User: The target is a DsrE family protein from Candidatus Nanohaloarchaea.

Target sequence: MSNIIFYFRQVIYPMKTVFHLSTDSSDKVSEMLGNIKNLWDDDGVDMESTAAVLNADAVKIAEKESEASEFLEPMIEAGLDLKICSNSLSGIEADRDEMIEGIEVVSSGVGELNRLQEDGYNYIRI

Starting nanobody binder, numbered sequentially: QVQLVESGGGLVQPGRSLRLSCAASGYNFDGDVTAWYRQAPGKQRELVASIFGGYITDYADSVKGRFTISRDNGKNTVYLQMNSLKPEDTAVYYCNVPSKGYWGQGTQVTVSS

Folding the sequences together gives this model.
Amino acid sequence: MSNIIFYFRQVIYPMKTVFHLSTDSSDKVSEMLGNIKNLWDDDGVDMESTAAVLNADAVKIAEKESEASEFLEPMIEAGLDLKICSNSLSGIEADRDEMIEGIEVVSSGVGELNRLQEDGYNYIRI
Amino acid sequence: QVQLVESGGGLVQPGRSLRLSCAASGYNFDGDVTAWYRQAPGKQRELVASIFGGYITDYADSVKGRFTISRDNGKNTVYLQMNSLKPEDTAVYYCNVPSKGYWGQGTQVTVSS
């Protein structure tokens, strides 16, 4: 009975997840990236889409010169939808061509978080 | 002035453990990769382990599963936990911040029966 009940409870739901980061602290950045990898490695999860929205100081980690960028780029290639807040990008006075490839600039980070949650994304604040 | 100071080395028997510490003064580890290197007599210095933040780590194949790099932000210190030590681990161990070129003076680890 227990194994049969457990087997039926292993219903694979296609999941959409958005991670939100507002700081460029390497502890928080590494925590976010580690959690994304753990989520992708979780056999009990069918991940349809994984996004990360960066606002405030966190947008700095997407700069080509950031040490964090070398960890972000492989994740983008593996399917992470990395989104950065246009207002925050303007606030650090960085041009888009100073950012790594494959990112999406969105009009506002919190607006994008709201749109994603309306589209069924589960929200995880780091 | 930036200083990296390693400690925790010593003479131990094979199979024992040591914990190395790298404490920084005049510098905060946050934002950079920190690494442990080692150099045995007559050999080139080799990467042992590296860490970015508290969670992204990498290891030389020869130490995987035995050594663990970690970081304590509150103490501005990076650690290397060395378990199941072998004579081949005998070396001077150095703390390093590759992007800045900072090196400590090293701490001797000797694994000998």

Reply: All structures and binding outcomes here are computed, not measured.

User: Round 1 edits the binder's CDR2 with F52L, I56F and D58L. F52 rests against target S26, V29, A68 and F71, I56 against S30, L33 and F71, and D58 has no steady partner. Would this variant bind better or worse than the starting reference?

Reply: Better, by prediction, so it becomes the reference. L52 keeps target V29 and F71, F56 adds G34 and M75, and L58 lies against E70 and F71. The pose shifts: binder S50 gains a hydrogen bond to target E70, while binder D30 loses its bonds to target S26. Fuller hydrophobic cover around F71 probably helps, though no edit can be credited alone.

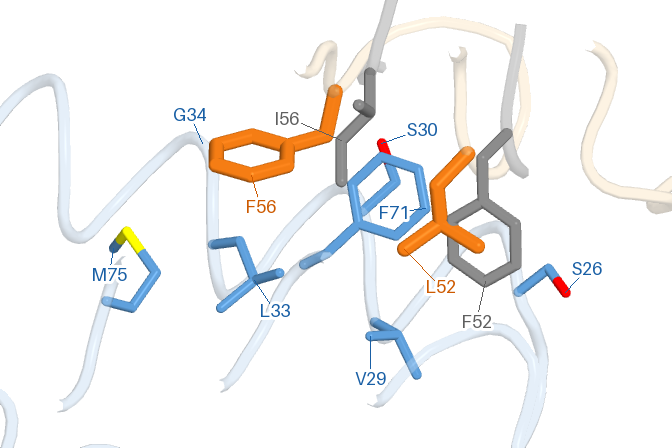
F52L and I56F near target V29, L33, F71 and M75, with old side chains gray, new ones orange and target residues blue. Dashes in these pictures mark polar contacts in a single prediction; the discussion ignores those that don't recur across predictions.

User: Consider F29I, Y55G and L58M for round 2. F29 makes no lasting contact, Y55 grazes target S30, and L58 meets target E70 and F71. Do they raise, lower or preserve binding?

Reply: They lower predicted binding. M58 trades target E70 for P74, and the backbones of binder G54 and G55 bond to target S30 while that of L52 lets go. These exchanges do not single out a cause.

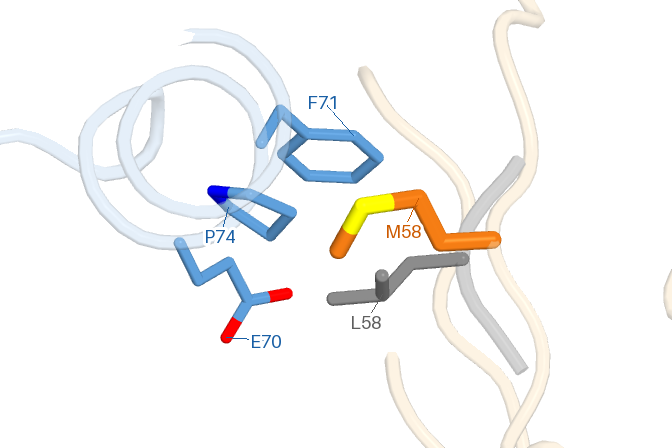
L58M beside target E70, F71 and P74.

User: Round 3 is D32K. D32 in CDR1 sits near target E67, another negative charge. Does the variant retain, exceed or fall short of the reference's binding?

Reply: It is predicted to fall short, and no reliable pose emerges. Lysine would ordinarily relieve such repulsion, so the contacts leave this result unexplained.

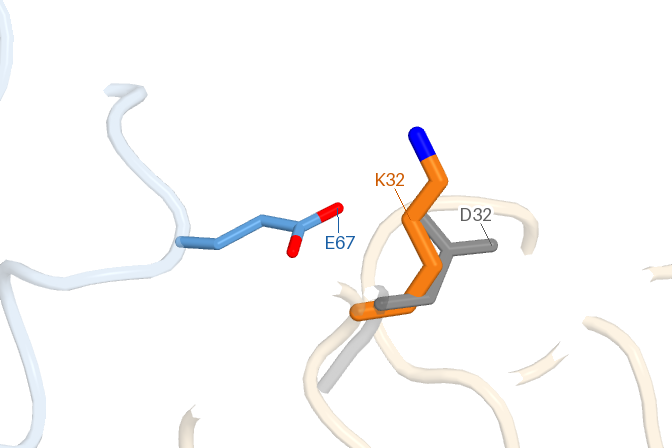
D32K beside target E67.

User: Round 4 is V33T. V33 touches target E67 and F71, and its backbone bonds to E67. Would this hurt the binder's grip?

Reply: Yes, it is expected to weaken binding. T33 adds a hydrogen bond to target E67 but stops packing against it. In this setting, the bond may not repay the cost of taking a hydroxyl out of water.

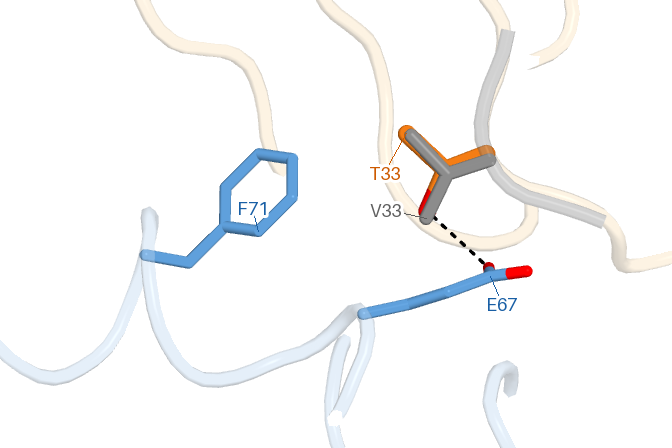
V33T with target E67 and F71.

User: Round 5 tries Y55G alone, where the tyrosine brushes target S30. Would it bind better or worse than the reference?

Reply: Far worse in the prediction, with no dependable pose. So light a contact hardly explains the loss; glycine may leave this version of CDR2 too flexible.

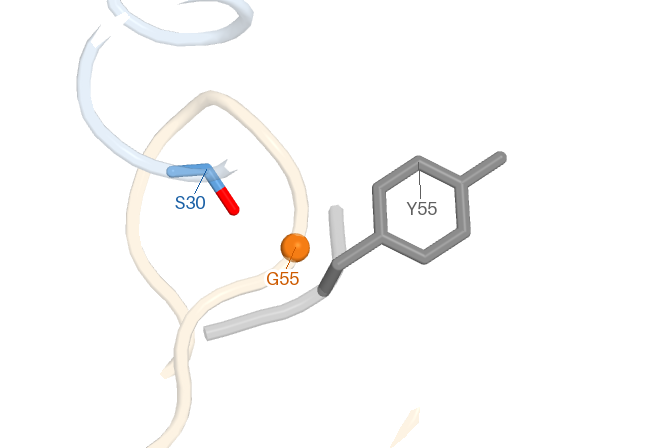
Y55G laid onto the reference pose near target S30.

User: Round 6 combines L52F, G53N and F56Y. L52 contacts target V29 and F71, G53 skims S26, D27 and S30, and F56 covers the patch around L33 and M75. Is binding raised, lowered or preserved?

Reply: Predicted binding is sharply lowered, and the binder's placement is uncertain. Larger residues at 52 and 53 may crowd the shifted pose, or tyrosine's hydroxyl may suit the largely nonpolar patch poorly.

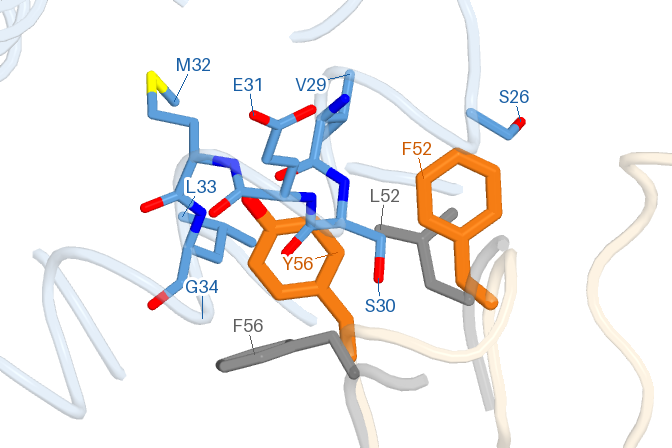
F56Y and L52F overlaid on the reference pose by target V29, S30, L33 and G34.

User: Round 7 brings G31R, I51A and T57I. G31's backbone bonds to target S26, while I51 and T57 only graze target F71. Does this retain, exceed or fall short of the reference?

Reply: It falls far short in computed binding, without a trustworthy pose. Arginine may be too bulky beside target S26, or trimming I51 may remove support for CDR2.

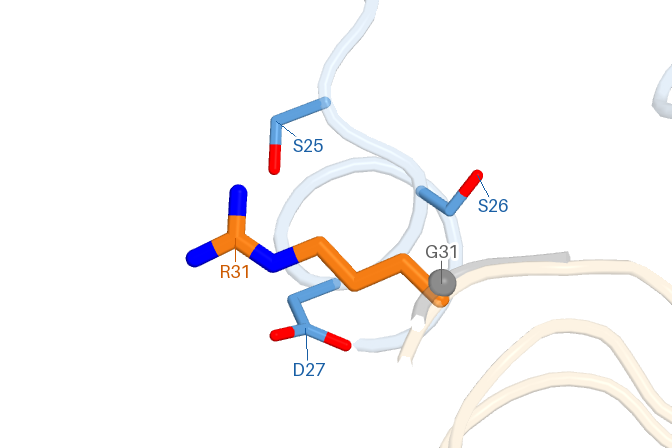
G31R placed on the reference pose near target S25, S26 and D27.

User: Round 8 makes Y55R, F56N and L58Y. Y55 brushes target S30, while F56 and L58 both lie against target F71. Would these hurt the grip?

Reply: Yes, modelled binding weakens greatly, and no pose is convincing. Replacing the ring at 56 with a small polar amide plausibly costs hydrophobic packing, although the other edits may contribute.

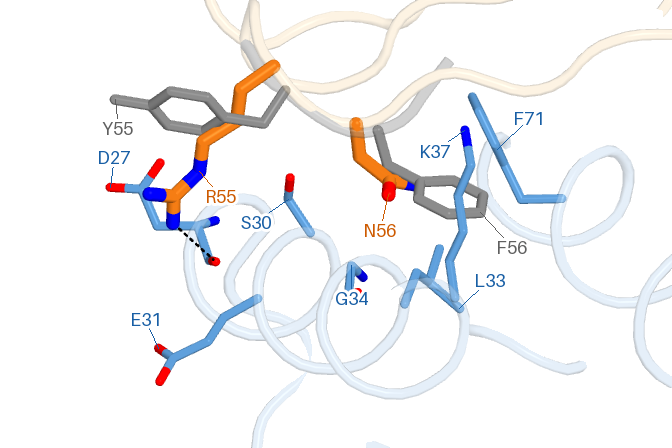
F56N and Y55R near target S30, L33, K37 and F71.

User: Round 9 is S50E, I51W and L58V. S50 hydrogen-bonds to target E70, I51 skims F71, and L58 touches both. Better or worse than the reference?

Reply: Much worse, as predicted here, with no settled pose. Glutamate at 50 would put a negative charge beside target E70, a likely penalty, though the bulky tryptophan and shorter valine are also suspects.

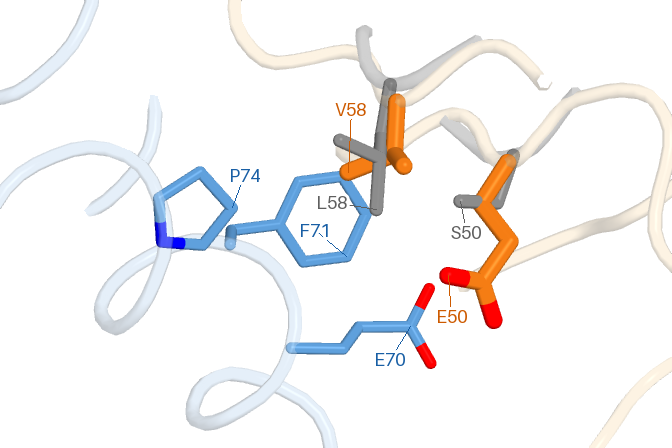
S50E and L58V laid onto the reference pose by target E70, F71 and P74.

User: Consider V33Y, G53H and F56L for round 10. V33 meets target E67 and F71, G53 lightly touches S26, D27 and S30, and F56 spans L33, F71 and M75. Do they raise, lower or preserve binding?

Reply: They lower expected binding steeply, leaving the pose unresolved. Two small residues gain rings while position 56 loses one, which could create both crowding and a gap.

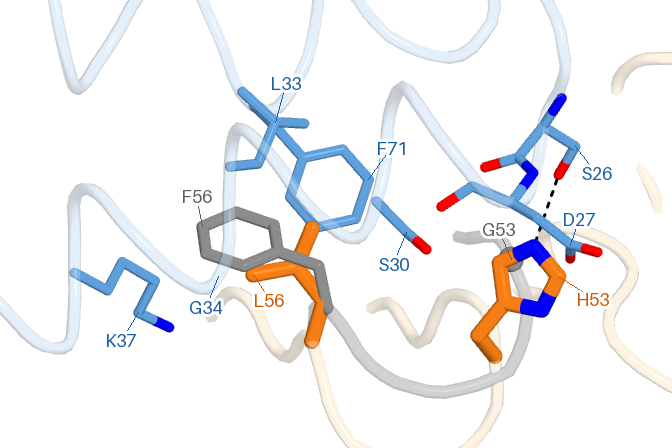
F56L and G53H near target S26, S30, L33 and F71.

User: Round 11 is P98R in CDR3, where proline has no steady target contact. Does it retain, exceed or fall short of the reference's binding?

Reply: It retains about the same predicted binding, so the round 1 design remains the reference. R98 forms a salt bridge with target E70, perhaps offset by the cost of desolvating and ordering a long, charged side chain.

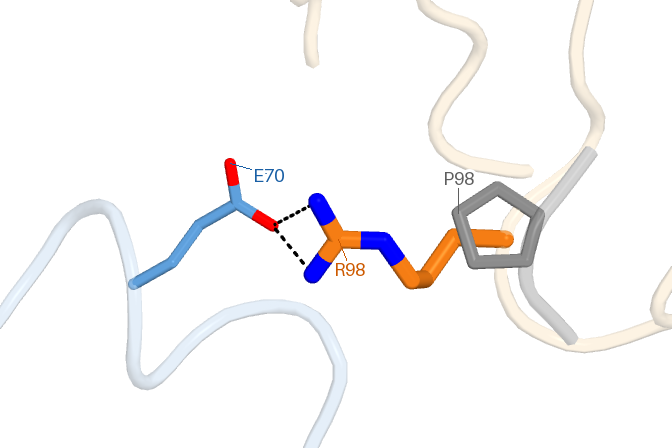
P98R beside target E70.

User: Round 12 is L52E. L52 nestles against target V29 and F71, with a backbone bond to S30. Would this hurt the grip?

Reply: Yes, it is predicted to weaken binding severely, with no credible pose. This lone edit suggests that the greasy spot by target V29 and F71 does not tolerate a buried carboxylate, especially with target E67 nearby.

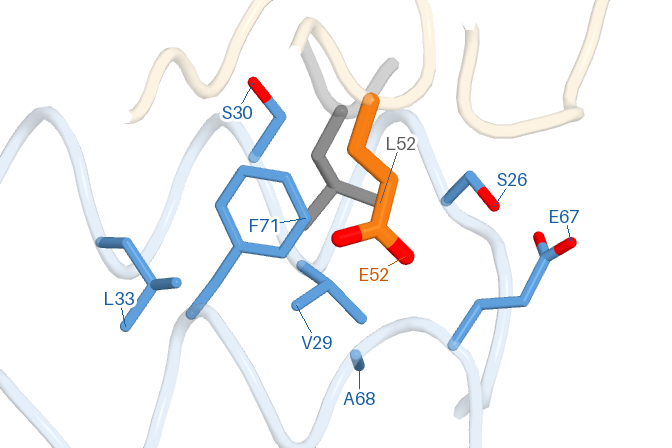
L52E overlaid on the reference pose among target V29, S30, E67 and F71.

User: Round 13 is F56P. F56 contacts target S30, L33, G34, F71 and M75, and its backbone bonds to S30. Would the variant bind better or worse?

Reply: Far worse by computation, and it cannot be placed reliably. Proline removes the aromatic surface, lacks a backbone NH and constrains the loop, any of which could matter.

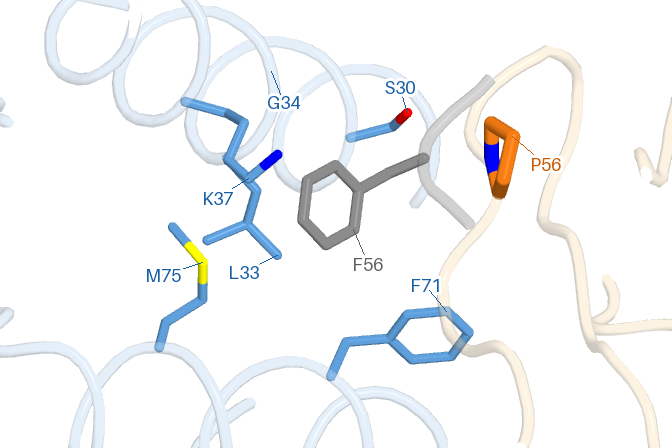
F56P placed on the reference pose by target S30, L33, F71 and M75.

User: Round 14 joins Y55G, T57S and P98R. Y55 grazes target S30, T57 grazes target F71, and P98 has no regular partner. Is binding raised, lowered or preserved?

Reply: Predicted binding is raised, making this the new reference. The backbones of G54 and G55 bond to target S30, S57 still grazes F71, and R98 pairs with E70 and bonds to E67's backbone. Binder G31 and L52 lose their backbone bonds, and F56 leaves target M75. Since Y55G alone fares far worse and P98R alone is neutral, the edits seem to depend on one another.

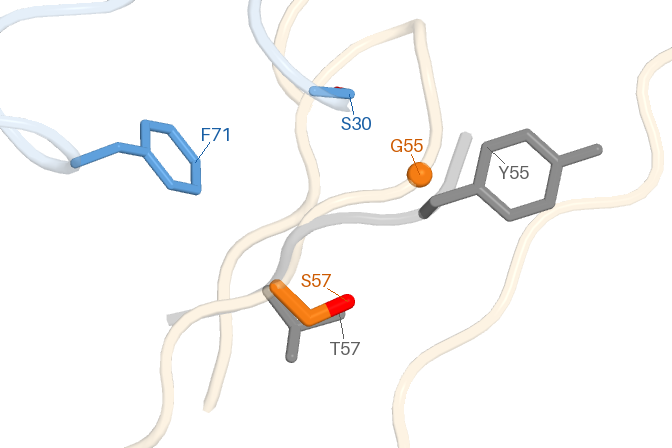
Y55G and T57S with target S30 and F71.

User: Round 15 makes L52I, G53I and G54A. L52 touches target V29, S30 and F71, G53 skims S26 and D27, and G54's backbone bonds to S30. Does this retain, exceed or fall short of the new reference?

Reply: It falls far short in modelled binding, with no clear pose. The turn may need glycine's small size and backbone freedom to approach the target helix, though isoleucine's branching at 52 could also interfere.

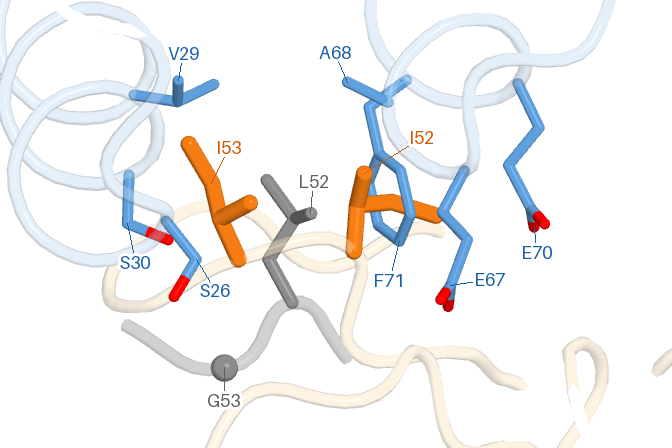
L52I and G53I laid onto the reference pose near target S26, V29, S30 and F71.

User: Round 16 pairs G31D with V33T. G31 now only brushes target S26, while V33 touches E67 and F71 and keeps its backbone bond to E67. Would the pair hurt the grip?

Reply: No, it is predicted to improve it, and both edits join the reference. D31 touches and hydrogen-bonds to target S26. T33 adds bonds to the side chain and backbone of target E67 and, unlike in round 4, keeps packing against it. Binder F56 also regains target M75. Because V33T alone is unfavorable earlier, its fit probably depends on D31 or the round 14 edits.

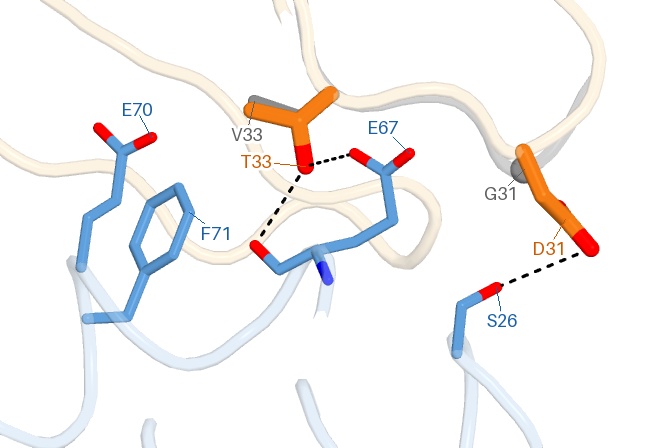
V33T and G31D with target S26, E67 and F71.

User: Round 17 returns to D32K, with D32 still near the like charge of target E67. Better or worse than the current reference?

Reply: Better, the prediction says, and it becomes the reference. K32 makes a salt bridge with target E67, although D31 loses target S26 and T33 stops packing against E67. Turning repulsion into attraction likely helps. The same edit loses in round 3, so the intervening edits may be what lets lysine pair up.

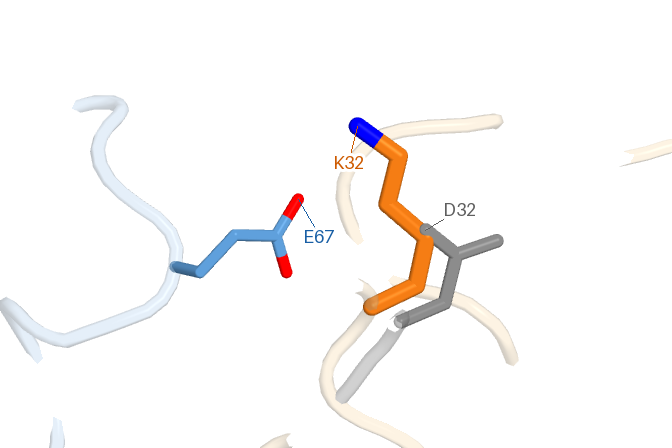
D32K next to target E67.

User: Consider K32R, S50N and R98Q for round 18. K32 pairs with target E67, S50 bonds to E70 and touches F71, and R98 now bonds to target S69 and the backbones of K64 and S66. Do they raise, lower or preserve binding?

Reply: They lower predicted binding greatly. R32 only grazes target E67, N50 keeps F71 but loses the E70 bond, and Q98 merely brushes E70. Losing these polar anchors together probably explains the drop, with each one's share unknown.

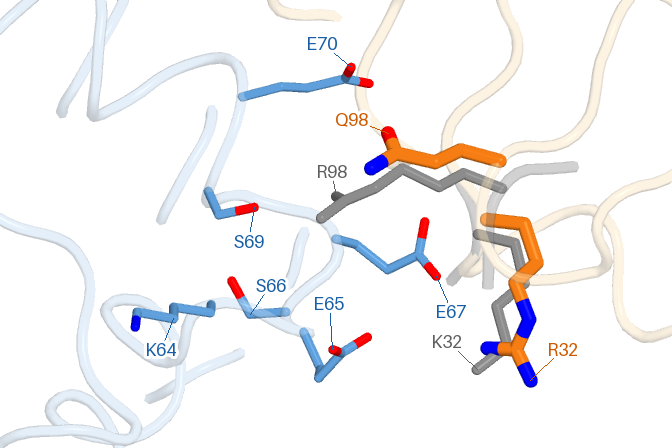
R98Q and K32R near target K64, S66, E67, S69 and E70.

User: Which design is best overall, and what does this target want from a binder?

Reply: The round 17 design, predicted to bind far better than the start and with a confidently modelled interface. It carries G31D, D32K, V33T, F52L, Y55G, I56F, T57S, D58L and P98R.

Its sequence: QVQLVESGGGLVQPGRSLRLSCAASGYNFDDKTTAWYRQAPGKQRELVASILGGGFSLYADSVKGRFTISRDNGKNTVYLQMNSLKPEDTAVYYCNVRSKGYWGQGTQVTVSS

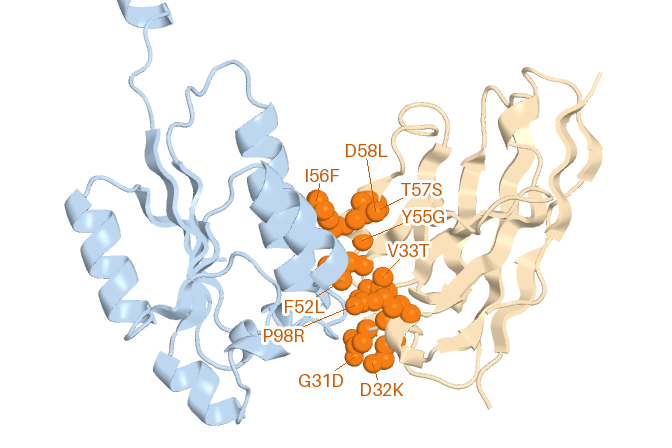
The final complex, with the target pale blue, the binder pale orange and side chains that differ from the start as orange spheres.

The predictions favor a hydrophobic center in which binder L52, F56 and L58 surround target F71, with the F56 ring extending to target L33 and M75. Beside it, a glycine turn at binder 53 to 55 lets the backbone bond to target S30.

Along the acidic target stretch from K64 to E70, they favor positive charges and small hydrogen-bonding groups: binder K32, T33 and S99 for E67, S50 for E70, and R98 for S69 and the neighboring loop backbone.

They disfavor glutamate at 52 and proline at 56. Combined edits also warn, less firmly, against bulk at 53, polar residues at 56 and an acid at 50. K32, T33 and G55 are favored only in context, since each lowers predicted binding when added alone to the round 1 design.